How do you cover exposed hydrophobic side chains without stranding the charged groups beside them? That was the problem at this site on a LexA repressor DNA-binding domain-containing protein, where helices and loops placed phenylalanine, cysteine and valine among several acidic residues.

Target sequence: MKNNNPRPVAQRCEVFQNVFDILLFAGHATKPFTSHDIQECVMDASINTIQNYLADLKERGYIEKDSNRTYVATQFTKDLLNVEGKIKP

Starting nanobody (VHH): QVQLQESGGGLVQAGGSLRLSCAASGSFAFLVTMGWYRQAPGKQRELLASIRRNGNTDYADSVKDRFTISRDNAKNTVYLQINSLKPEDTAVYYCNSYNEFFGDEKFDYWGQGTQVTVSS

Predicted structure:
């Protein structure tokens, strides 16, 4: 088995922050958003990088396509971010 | 939750310049559009300039040839360079952040303001 070089700790924390910021943005958004909206509004990253984040979030059920290029948060994400003071078991 | 803190105000003679800073902290997802406003005594607060996270800017016609807004996303800080100052520029200057994708006023964040006083 070949070991891959892991990301540095600072870089892993940055990736987590980026993904979390998209999740917070999506859950609070009241209209559909694009990868360009994320670049303009959320983070200073390439469109390619943002599209990879969005693909991951979509695959894992946090966001979904609204139209060809737009996304919305899934109900799961909205419920997660709007927790009524309890953490699910 | 976002906190905004302005700095860089003060007393300056007419024709002078100041650079105002607005440092932001908190969740960056809420820091979509940053803006500078001012309010002179007895007047309504007016928008001067705004800047989006990608650097796109808008200016009020009254100031666009004298004021420059800029943004340092690495420091989460927005600047307003104010040149050729006039006594009528005397006001409290406020930093603001809002997100057009959020339809709730509780995501509209304001600093406490910094005083700019221009003497003749």
């Amino acid at each position: 088995m070949k070991n891959n070089n892991p990301r540095p700790v600072a870089q892993r924390c940055e990736v987590f922050q980026n993904v979390f910021d998209i999740l917070l943005f999506a859950g609070h958004a009241t209209k559909p958003f694009t990868s360009h909206d994320i670049q303009e509004c959320v983070m200073d990253a390439s469109i390619n990088t943002i599209q990879n984040y969005l693909a991951d979030l979509k695959e894992r059920g946090y966001i979904e396509k609204d139209s060809n290029r737009t996304y919305v948060a899934t109900q799961f994400t909205k419920d997660l971010l709007n927790v009524e003071g309890k953490i699910k078991p | 939750q976002v906190q905004l803190q302005e700095s860089g105000g003060g007393l300056v003679q007419a024709g002078g310049s100041l650079r105002l800073s607005c440092a932001a902290s908190g969740s960056f997802a809420f820091l979509v559009t940053m803006g500078w406003y001012r309010q002179a005594p007895g007047k309504q607060r007016e928008l001067l300039a705004s800047i989006r996270r990608n650097g796109n800017t808008d200016y009020a016609d009254s100031v666009k040839d004298r004021f420059t807004i800029s943004r340092d996303n690495a420091k989460n800080t927005v600047y307003l360079q104010i040149n050729s100052l006039k006594p009528e520029d005397t006001a409290v200057y406020y930093c603001n952040s809002y997100n057009e994708f959020f339809g709730d006023e509780k995501f509209d964040y304001w600093g406490q303001g910094t005083q700019v006083t221009v003497s003749s």

All structures and binding outcomes here were computed, and none was measured. Numbering is sequential along each chain, not an antibody scheme. Mutations were always in the binder, each made on the best design so far, the template.

F101G ranked worse than the starting nanobody. This CDR3 phenylalanine had contacted target F25, K31, D37 and C41 while its backbone hydrogen-bonded to T30. The glycine design could not be placed reliably, but removing the ring presumably left that surface uncovered and loosened the loop.

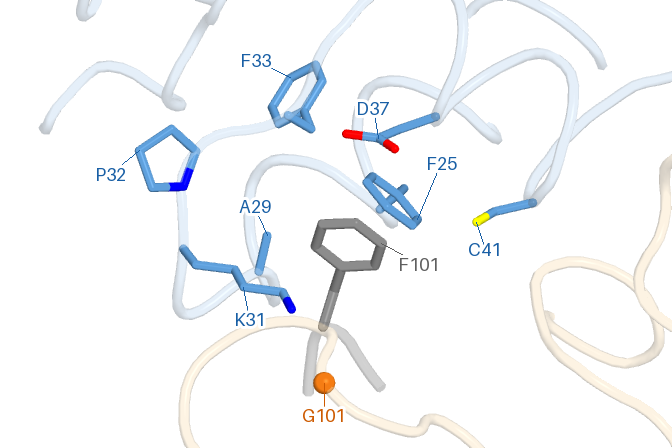
F101G overlaid on the template's pose near target F25, K31, D37 and C41, with the old side chain gray, the new residue orange and target residues blue. Only one of the repeated predictions is pictured each time, with dashes for its possible hydrogen bonds; only those that persist from model to model count as bonds in the text.

With F30D in CDR1, computed binding went down. The phenylalanine had rested against target H28, and a small, charged aspartate was probably a poor substitute for that broad face. The new pose was too uncertain to confirm this.

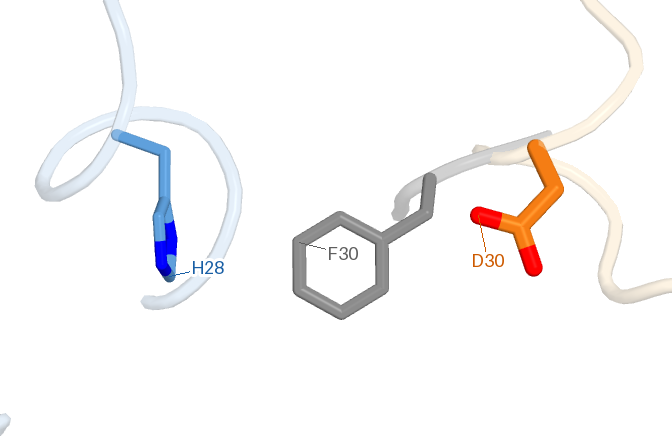
F30D beside target H28.

N54V in CDR2 lowered predicted affinity. Asparagine had lain against target E40, and valine offers no polar group to such a neighbor. That explanation remained an inference, since no dependable pose emerged.

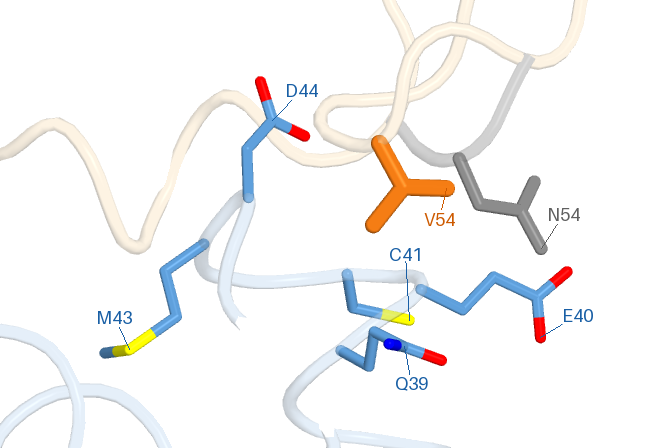
N54V near target Q39, E40 and D44.

F30M+N54W was disfavored by the calculation. It replaced both the ring against target H28 and the small amide against target E40. Without a trustworthy model of the complex, neither the flexible methionine nor the bulky tryptophan could be singled out.

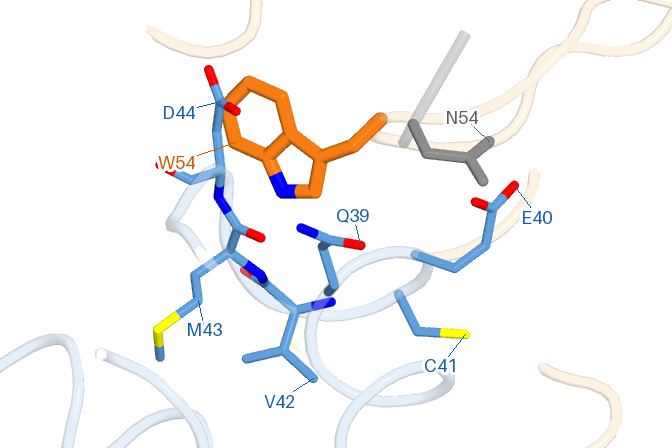
N54W beside the target stretch from Q39 to D44.

F28P in CDR1 improved predicted binding and became the template. Phenylalanine had only grazed target D21, whereas proline settled against it and binder S27 gained a hydrogen bond to it. Proline may have set the loop in a more suitable shape. The gain came despite lost packing of binder A29 on target D21 and binder R52 on target E40, and a lost hydrogen bond from binder R53 to the target V42 backbone.

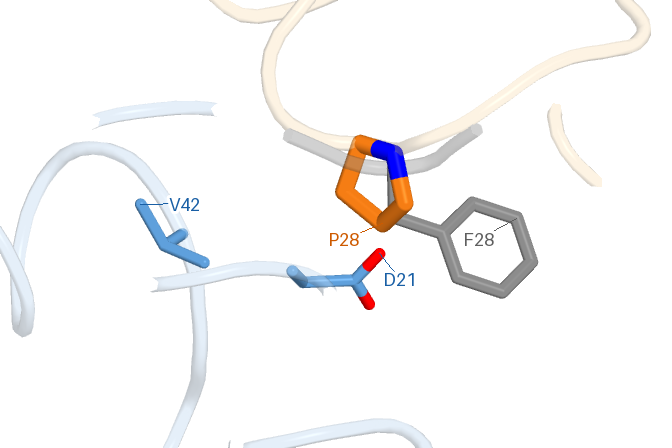
F28P with target D21 and V42.

F102P+F107R ranked far worse than this new template. In CDR3, F102 had covered target F25, H28 and A29, and F107 had also leaned on H28. Stripping both rings from around that histidine was a plausible cause, although proline could also have distorted the loop. No reliable pose settled the question.

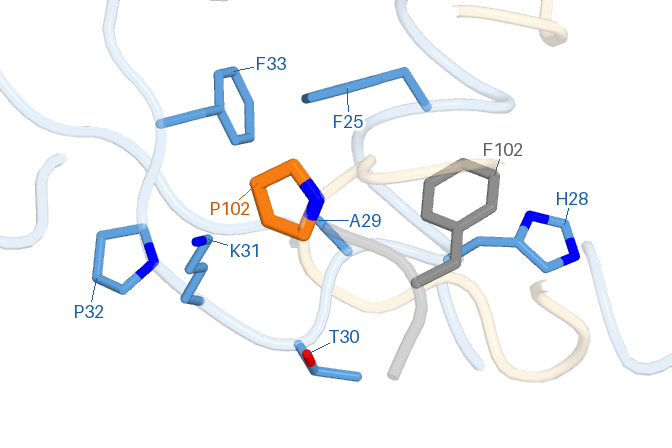
F102P overlaid on the template's pose near target F25, H28 and A29.

For F102Y+G103N, predicted affinity was much lower. Binder F102 had sat against target F25, H28 and A29, with G103 just brushing target T30. The added hydroxyl may not have fitted, or the turn may have needed glycine's flexibility, but the new contacts could not be assigned.

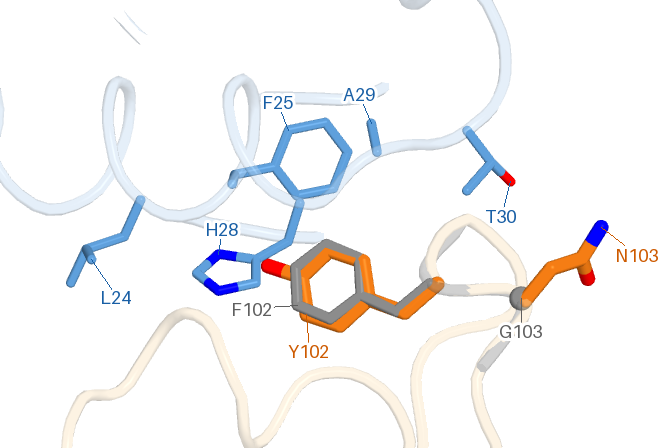
F102Y+G103N near target F25, H28, A29 and T30.

R53Y in CDR2 left predicted binding essentially unchanged and was not kept. Tyrosine preserved arginine's contacts with target C41, V42 and M43, added E40 and hydrogen-bonded to the V42 backbone. Other contacts formed too, but binder F101 lost its packing on target C41. Either long side chain apparently served here.

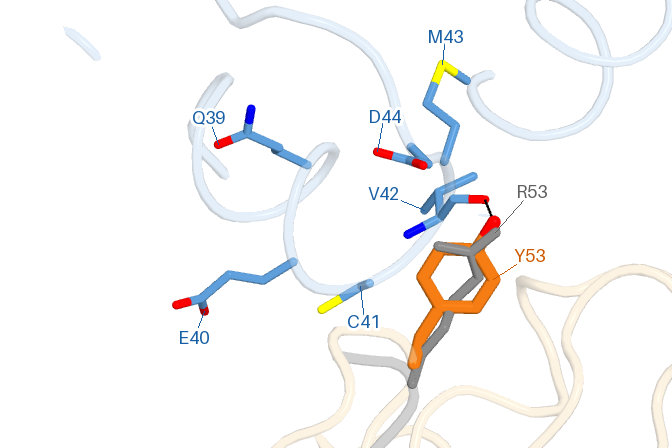
R53Y along target E40, C41, V42 and M43.

E100P+F107Y in CDR3 ranked better, and both mutations were carried forward. Proline, like glutamate, hardly reached target K31, while tyrosine kept the ring contact with target H28. Binder A29 also picked up target L24. A stiffer loop or the added hydroxyl could have helped, but neither mutation was tested alone.

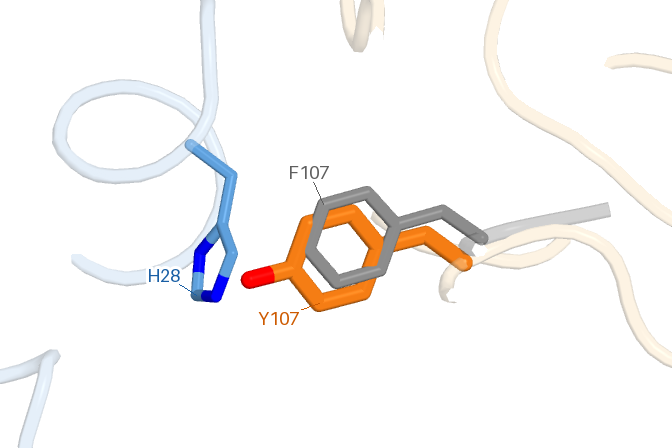
F107Y beside target H28.

Computed binding dropped sharply with P100Y+F101L. Binder P100 had made little contact, but F101 had been nestled among target F25, A29, K31, F33, D37 and C41. Leucine might have filled that space poorly, and losing proline might have relaxed the loop. The design yielded no convincing pose.

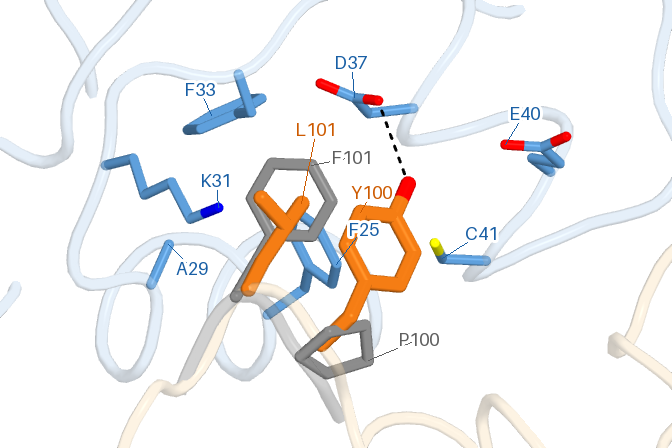
P100Y+F101L near target F25, K31, F33, D37 and C41.

V32G+T33I in CDR1 raised predicted affinity and became the template. Glycine gave up most of valine's contact with target C41, which isoleucine only skimmed. The gains appeared in CDR2, where binder R52 packed against target E40 again and R53 hydrogen-bonded to the backbones of target E40 and V42. Binder S27 lost its bond to target D21, and R53 its salt bridge to target D44. Perhaps the pair let CDR2 seat more closely.

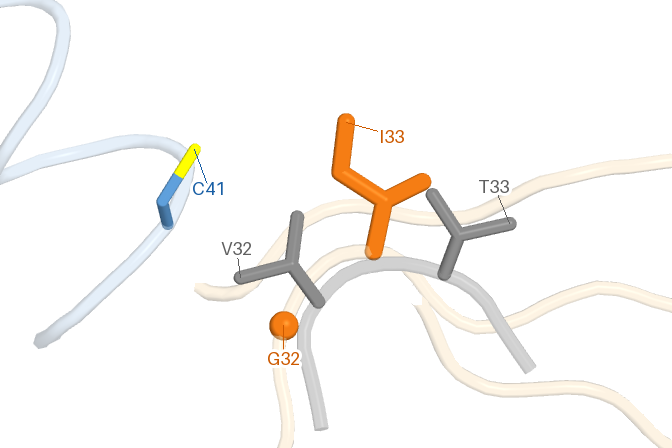
V32G+T33I beside target C41.

Predicted binding was reduced by R52T+D104P. Threonine still touched target E40 but could not reproduce arginine's salt bridge, and binder N54 lost a backbone hydrogen bond with target Q39 while gaining contact with D44. The missing charge was a likely cause. Position 104 in CDR3 made no consistent contact either way, though proline could have acted through loop shape.

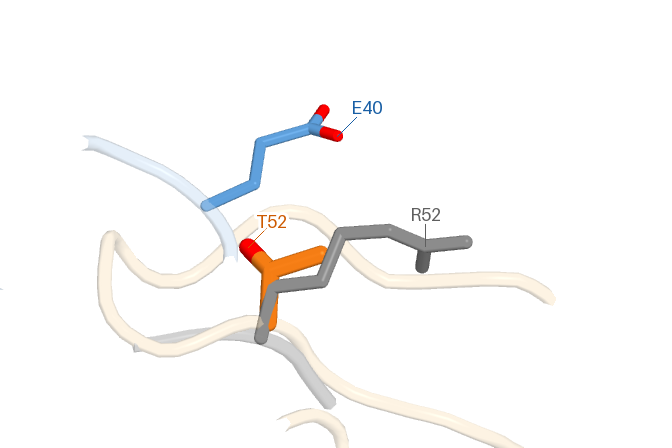
R52T facing target E40.

I33V+F101M was strongly disfavored by the calculation. Methionine retained the backbone hydrogen bonds to target T30 and much of the packing, but no longer reached target A29 or C41. Valine lost isoleucine's faint touch on C41. Binder N54 also lost its hydrogen bonds to target Q39, although S27 regained its bond to target D21. A flexible chain seemed a poor replacement for the ring, with I33V possibly contributing.

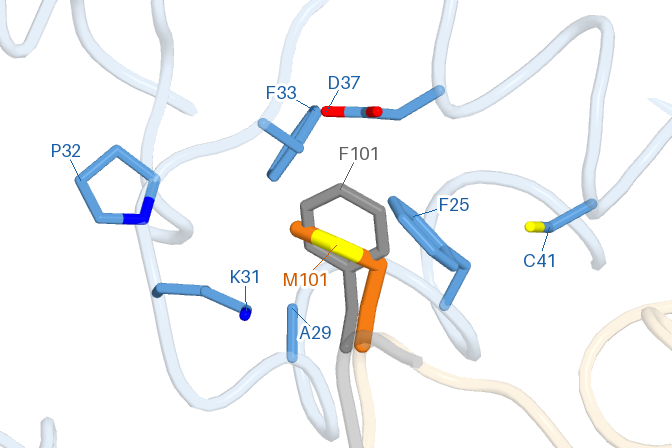
F101M among target F25, A29, K31, F33, D37 and C41.

F30Y+L31Y in CDR1 ranked worse. Binder Y30 lay against target H28 as phenylalanine had, and Y31 lost only leucine's marginal contact with target C41. These small differences did not explain the result.

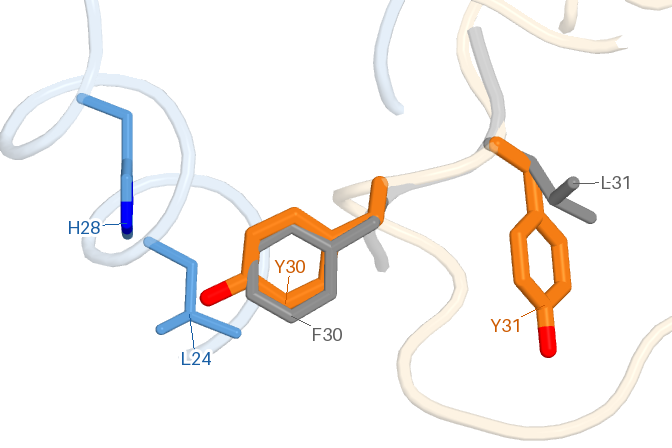
F30Y+L31Y near target L24 and H28.

G103D in CDR3 ranked about level with the template, which was retained. Aspartate packed against target T30 and hydrogen-bonded to it, where glycine had scarcely touched. The cost of desolvating a carboxylate may have cancelled the gain. Glycine was evidently dispensable in this template, which cast suspicion on F102Y in the earlier pair.

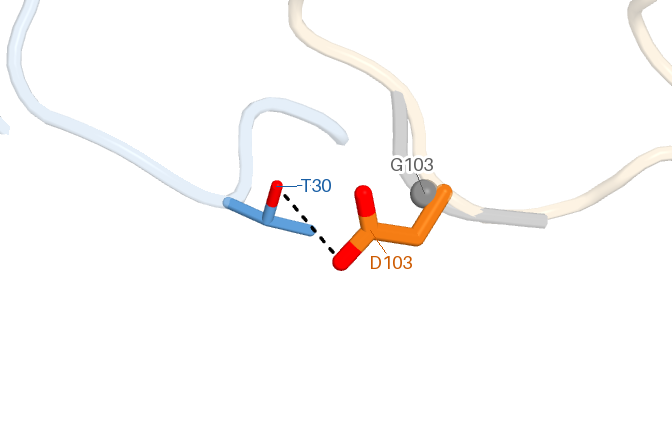
G103D beside target T30.

With N54H, computed binding went down. Histidine kept asparagine's hydrogen bonds and packing with target Q39 and added a hydrogen bond to D44, but lost contact with E40. Together with the valine result, this suggested that the compact amide fitted particularly well.

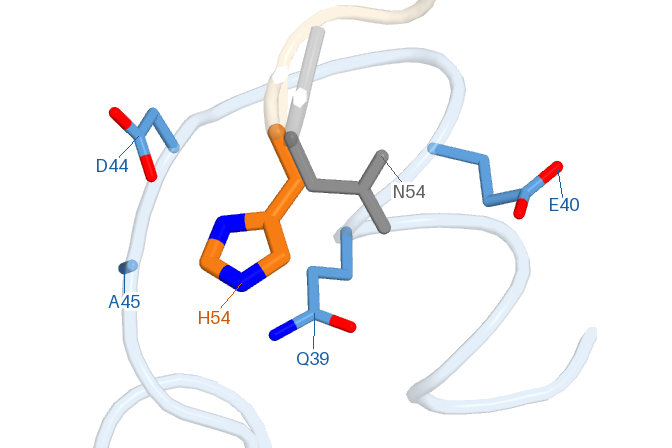
N54H near target Q39, E40 and D44.

The best design therefore carried F28P+V32G+T33I+E100P+F107Y. It ranked far better than the start, with a moderately confident predicted interface.

Final sequence: QVQLQESGGGLVQAGGSLRLSCAASGSPAFLGIMGWYRQAPGKQRELLASIRRNGNTDYADSVKDRFTISRDNAKNTVYLQINSLKPEDTAVYYCNSYNPFFGDEKYDYWGQGTQVTVSS

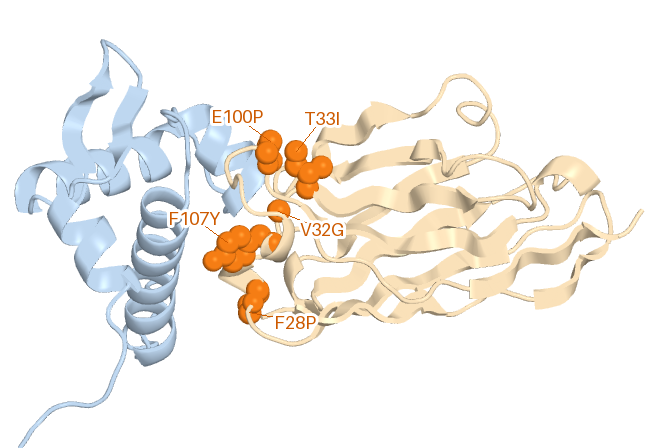
The whole final complex, with the target pale blue, the binder pale orange and side chains that differ from the start as orange spheres.

The predictions favored an aromatic center in CDR3. Binder F101 filled the space lined by target F25, A29, K31, F33, D37 and C41, with its backbone bonded to T30. Binder F30, F102 and Y107 surrounded target H28, the tyrosine also hydrogen-bonding to it. In CDR2, they favored a positive R52 opposite target E40, a long side chain at 53 across target C41 to M43, and a small polar N54 against target Q39 and E40. Around these contacts they favored proline at binder 28, P100 together with Y107, and G32 together with I33, possibly for reasons of loop shape.

By the same calculations, the things to avoid were replacing binder F101 or F102, even with similar residues (mostly tested in pairs), putting an acid at 30, removing the charge at 52, and making 54 hydrophobic or bulkier. An extra hydrogen bond was not in itself enough to raise predicted affinity.